# Reading the interface of a minibinder for a Proteus CerR domain

The target was a CerR family C-terminal domain-containing protein from Proteus.

Target sequence: MILREQLEPTENYELIYHNLIEPFHLRLSHLIELIDKKSDTLTTTIRAHAVIGQILGFVIARKAFLLRIDKQEMTSQLLDKIAQEISQLSVNALLTINQ

Starting 82-residue binder: LSAEDEAIIDRLVAVFAPRQKDKRKPLKRALRRFFRFLRGENESEEDEGLSEEEKAIKELRLGRRAGLDLAIEPAEIADEAN

Every structure and binding outcome here was computed, and none was measured.

The binder lay against the target with three helices. From the first two, L12, F16, F34, F35, F37 and L38 covered a hydrophobic patch around target I16, L20 and F24. The third ran from target I35 to V59 and M74, mixing nonpolar packing with salt bridges to target R27, K37, R62, K63 and D80.

Each design was compared with its parent, the best design so far, and its substitutions were carried forward only if it improved on that parent.

## 1. F34Y and R64K

Carrying F34Y and R64K, the binder formed a weaker predicted interaction than the parent. Binder Y34 still packed against target L20 and F24, and its hydroxyl added a hydrogen bond to the L20 backbone. Binder K64 kept the arginine's contacts and also bonded to the backbone of target I86. Binder L60, however, lost target L28, L31 and I32. Extra hydrogen bonds need not help, since burying polar groups costs them their water, but the cause here was unclear.

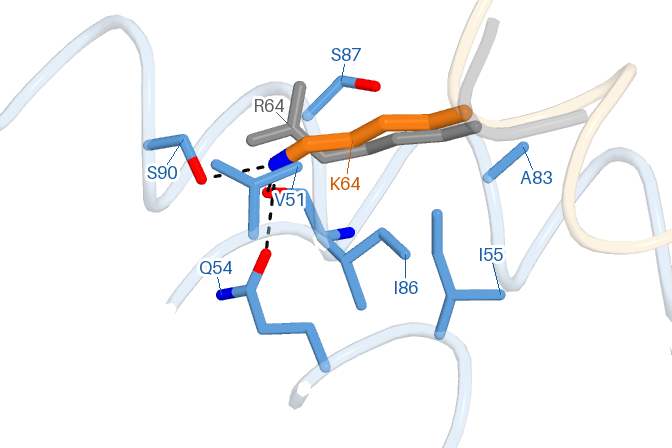
R64K near target Q54, I86 and S90, with the old side chain gray, the new one orange and target residues blue. Dashes in these pictures mark polar contacts in a single prediction; a bond that most other predictions lack is treated as absent in the text.

## 2. I8L, V15L, F37E and L60V

Due to I8L, V15L, F37E and L60V, the predicted interaction was severely undermined. No reliable bound arrangement emerged. In the parent, binder F37 had lain against target F24, R27, L28 and L31, so a charged glutamate in this largely greasy site was a plausible culprit. The other substitutions also reshaped contacting side chains and may have contributed.

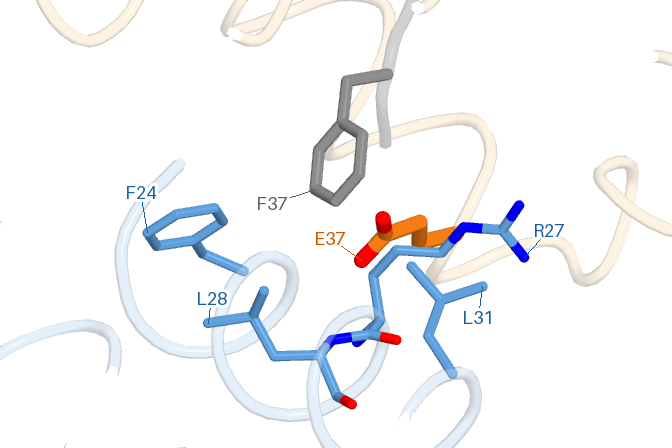
F37E overlaid on the parent's pose, with target F24, R27, L28 and L31.

## 3. L38M, L60R, R65K and D79Q

Our model suggested that L38M, L60R, R65K and D79Q greatly hindered recognition of the target. The binder could not be placed with confidence. L60R put a charge where leucine had met hydrophobic target residues, while D79Q removed the charge that paired with target R62 and K63. Either could have hurt, as could the milder changes facing target P23 and F24 (L38M) and D80 (R65K).

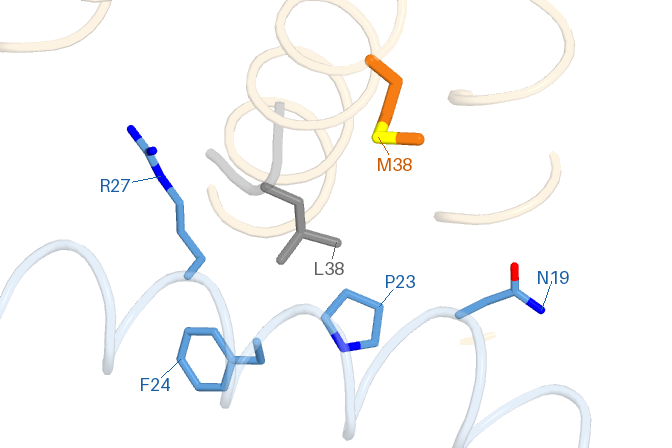
L38M overlaid on the parent's pose, with target P23, F24 and R27.

## 4. E52R, L68Y, I72L and E76R

With E52R, L68Y, I72L and E76R, the binder matched the parent's predicted interaction. Binder Y68 kept the leucine's partners, target I55, L79, I82 and A83, suggesting room for a ring. Binder L72 held target V59 but traded R62 and M74 for L79. On the binder, R52 gave up the salt bridge to target K37, which therefore seemed dispensable, and position 76 remained marginal.

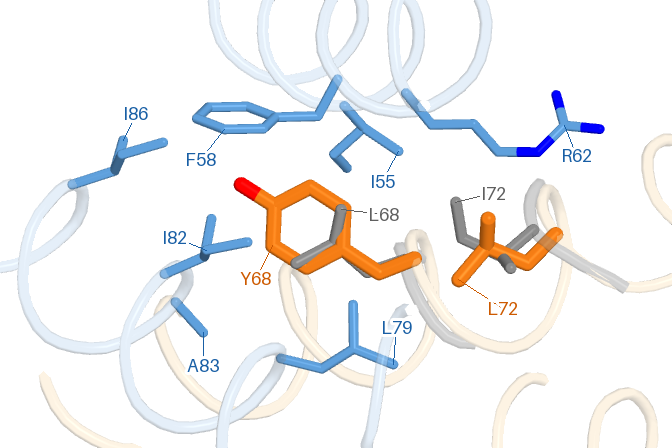
L68Y and I72L among target I55, R62, L79, I82 and A83.

## 5. V15A, G67A, I72F and D79E

V15A, G67A, I72F and D79E undermined the modelled interaction. Binder A67 packed against target F24 and I55, and binder F72 additionally reached target F58 and L79. Against those gains, binder A15 only grazed target N12, and binder E79 lost the salt bridges to target R62 and K63 despite keeping its charge. These losses may have outweighed the added packing.

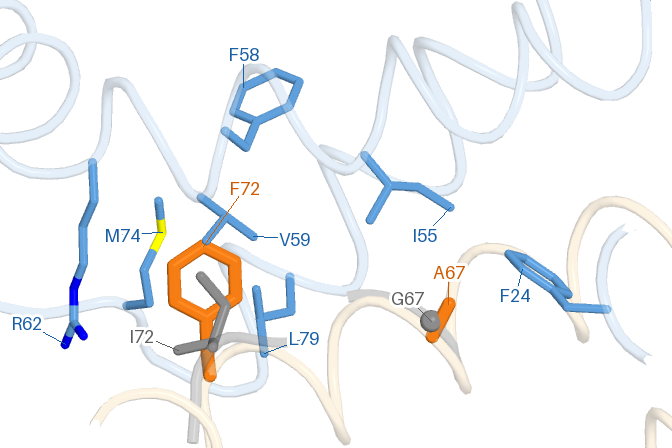
I72F and G67A with target F24, I55, F58, V59 and M74.

## 6. G63V and E76N

The model suggested that G63V and E76N hindered recognition. Binder V63 packed against target F24 and L28, which glycine had scarcely reached, and binder N76 hydrogen-bonded to target R62. Meanwhile binder F37 lost target L28, and binder E52 and E53 both lost target K37. The branched valine may have wedged the helices out of position.

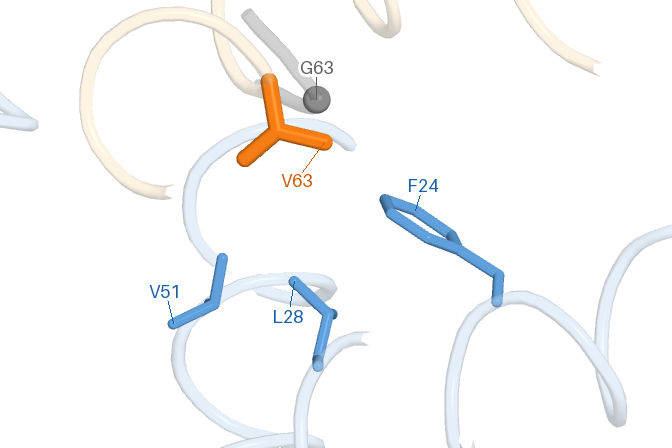
G63V beside target F24, L28 and V51.

## 7. V15A and L31W

Bearing V15A and L31W, the binder had a weaker predicted interaction than the parent. Binder W31 reached target L20, but binder L12 and F16 lost their hold on it, and L12 also left target I16. Binder A15 again made little contact with target N12. Either a crowding tryptophan or an undersized alanine could have loosened the first helix.

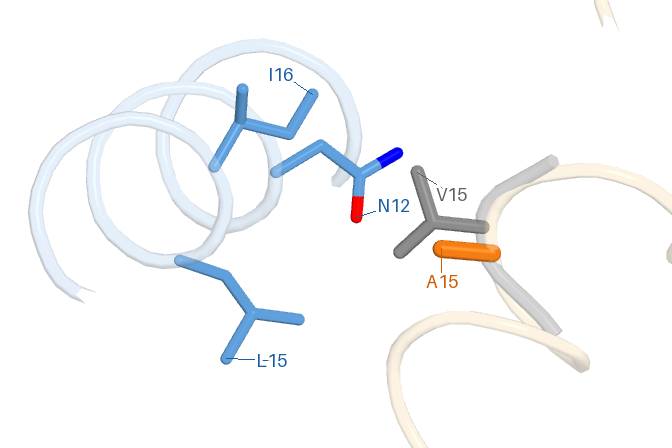
V15A near target N12, L15 and I16.

## 8. E59R and R61H

E59R and R61H left the predicted interaction essentially undisturbed. Binder R59 still packed against target L31, but now put a positive charge near target R27 in place of a salt bridge. Binder H61 kept the arginine's packing and moved its hydrogen bond from target Q84 to S87. Tolerance of the charge reversal suggested that the R27 bridge contributed little.

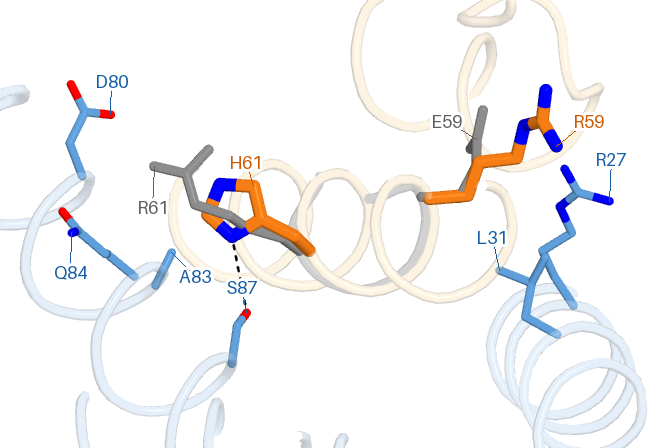
R61H and E59R with target R27, L31, Q84 and S87.

## 9. I8L, I57F, E59W and A75Q

According to the model, I8L, I57F, E59W and A75Q impaired recognition. Binder L8 retained target N19, and binder Q75 gained target V59. Binder F57 added target L94 to its partners I35 and V91, while binder W59 kept target L31 without the R27 bridge. Elsewhere, binder L12 lost target I16 and binder E53 lost target K37, although binder E76 paired with target R62. The bulky rings may have disturbed the fit, but the contacts gave no clear answer.

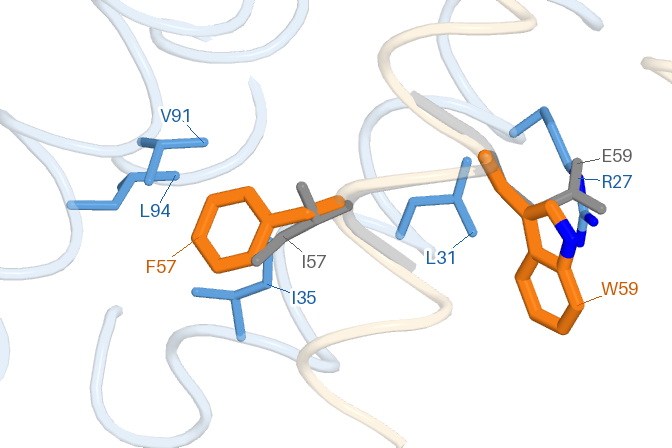
I57F and E59W with target R27, L31, I35, V91 and L94.

## 10. L38W, E53D, A71I and D79S

Carrying L38W, E53D, A71I and D79S, the binder formed a far weaker predicted interaction, with no trustworthy docked structure. L38W and A71I added bulk where the parent already touched target P23, F24 and V59, possibly causing crowding. E53D shortened a partner of target K37, and D79S removed the acid facing target R62 and K63. No single cause could be separated out.

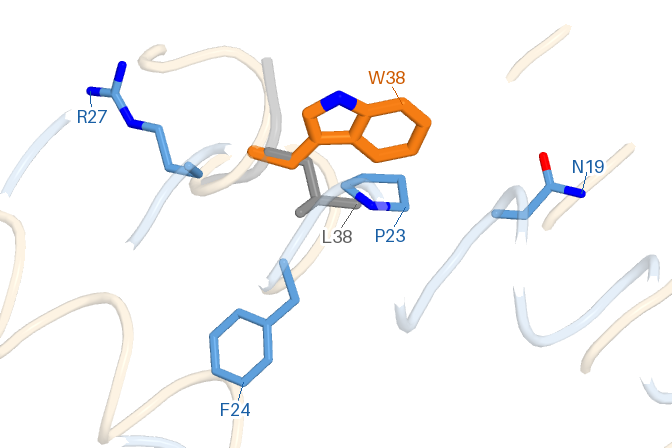
L38W near target N19, P23, F24 and R27.

## 11. R11V, E52R, R64P and E76D

Owing to R11V, E52R, R64P and E76D, the computed interaction was undermined. Binder V11 and R52 lost steady contact, D76 stayed peripheral, and the first helix shed packing on target N12, I16 and L20. Binder P64 still touched target I86 and S87 but could not hydrogen-bond to Q54 or S90. Proline also lacks the backbone NH that a helix needs, so it may have distorted the third helix.

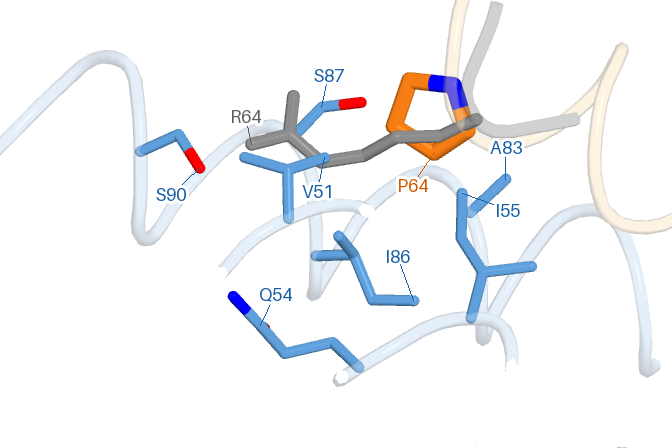
R64P among target Q54, I55, I86, S87 and S90.

## 12. K21P, E53R, R61A and R64Q

Our model suggested that K21P, E53R, R61A and R64Q enhanced recognition, and this design became the parent. Binder R53 hydrogen-bonded to the backbone of target I35 instead of pairing with K37. Binder A61 gave up most of the arginine's contacts, Q64 kept its packing on target V51, I86 and S87, and P21 made no steady contact.

Removing a buried charge at position 64 may have helped, though no substitution was isolated. Binder L60 lost the same contacts as in design 1, so that loss alone did not determine the outcome.

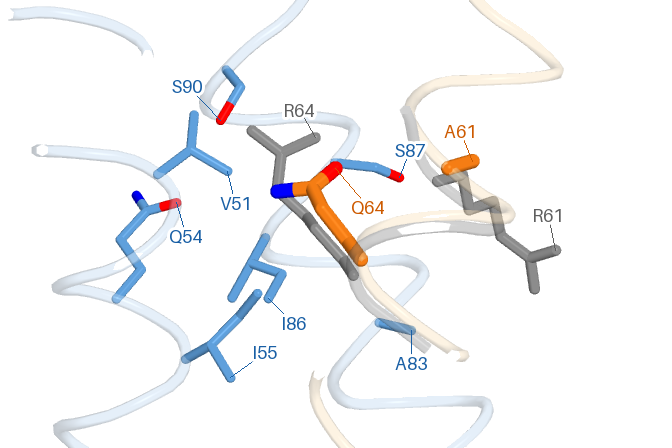
R64Q and R61A with target V51, Q54, A83, I86 and S87.

## 13. I57V and P74I

With I57V and P74I, the binder formed a stronger predicted interaction than the parent and replaced it. Binder V57 kept target I35 and V91, while I74, like the proline, had no steady target contact. Binder Q64 gained a hydrogen bond to the target I86 backbone and binder L68 gained target A83, although binder R65 and L70 lost contacts. Removing a proline may have steadied the third helix, but the pair was only tested together.

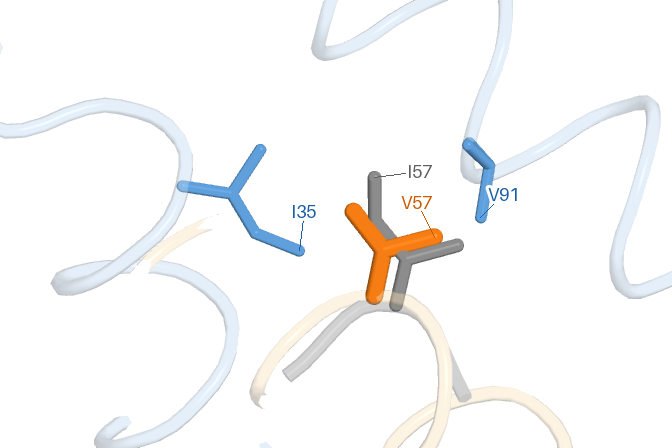
I57V against target I35 and V91.

## 14. Q64K and I72V

Due to Q64K and I72V, the predicted interaction was weakened. Binder K64 kept the glutamine's contacts and added a hydrogen bond to target Q54, but returned a charge to a partly hydrophobic site. The shorter binder V72 lost target V59 and R62, retaining M74. Both were plausible costs, and lysine at position 64 had also accompanied the decline in design 1.

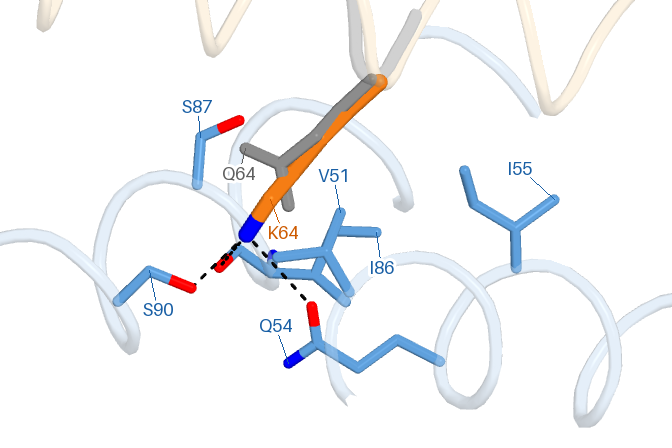
Q64K near target V51, Q54, I86 and S90.

## 15. I8T and G49L

The model suggested that I8T and G49L had little effect on recognition, so the parent stayed. Binder T8, branched like isoleucine but more polar, still packed against target N19. Binder position 49, in a loop, had no steady target contact with either side chain.

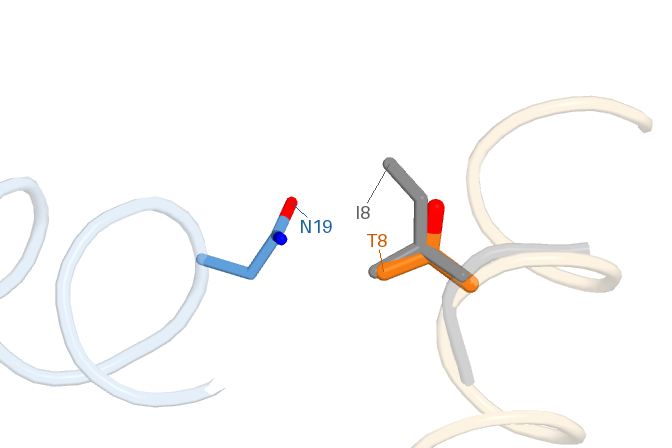
I8T beside target N19.

## 16. A14L and E59Q

Carrying A14L and E59Q, the binder roughly equalled the parent's predicted interaction. Binder position 14 stayed off the interface. Binder Q59 kept target L31 but lost the R27 salt bridge, while binder Q64 gained a hydrogen bond to target Q54. As in design 8, the negative charge at position 59 appeared optional.

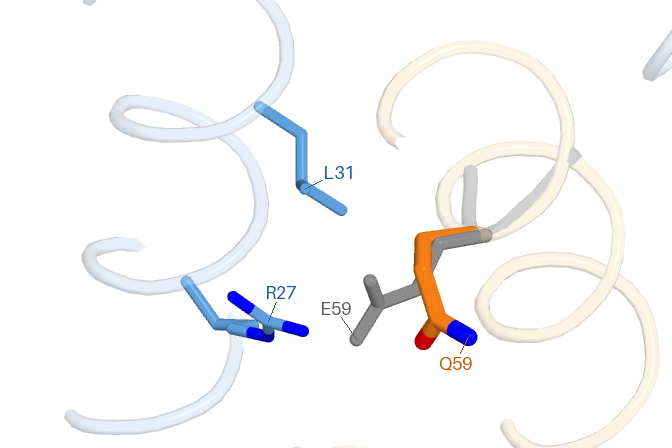
E59Q with target R27 and L31.

## 17. V57I and Q64L

Under V57I and Q64L, the modelled interaction was largely undisturbed. Binder I57 met the same target residues as valine. Binder L64 packed against target V51, I86 and S87 without the glutamine's hydrogen bonds, suggesting that neutral packing could suffice there.

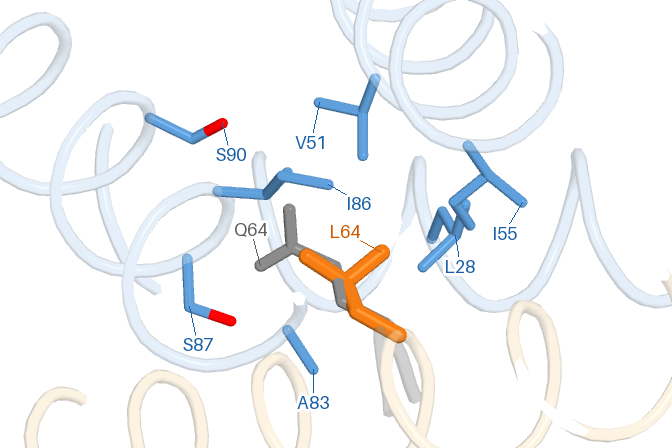
Q64L among target V51, I55, I86, S87 and S90.

## What this target wants from a binder

The best design was design 13, which carried K21P, E53R, I57V, R61A, R64Q and P74I. Its interface was confidently modelled, and its predicted binding was far better than that of the start.

Final sequence: LSAEDEAIIDRLVAVFAPRQPDKRKPLKRALRRFFRFLRGENESEEDEGLSEREKAVKELALGQRAGLDLAIEIAEIADEAN

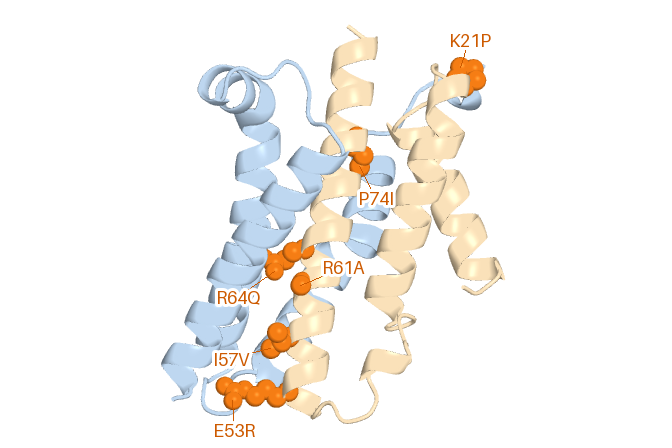
The whole final complex, with the target pale blue, the binder pale orange and side chains that differ from the start as orange spheres.

The predictions favored keeping hydrophobic binder L12, F16, F34, F35, F37 and L38 over the target surface from I16 to L31, with binder V15 against target N12. Along the third helix, they favored valine or isoleucine at 57 against target I35 and V91, and neutral glutamine or leucine at 64 against target V51, I86 and S87. Leucine or tyrosine suited 68, facing target I55 and I82, and isoleucine or leucine suited 72, facing target V59.

The best design retained salt bridges from binder R65 to target D80 and from binder D79 to target R62 and K63, and every design that replaced D79 fared worse. Acids at binder 52, 53 and 59 seemed optional.

The predictions disfavored designs with charge at binder 37 or 60, lysine or proline at 64, alanine at 15, or extra bulk at 31, 38 or 63. Because substitutions always came in groups, these preferences remained inferences, and added contacts alone were a poor guide to predicted binding.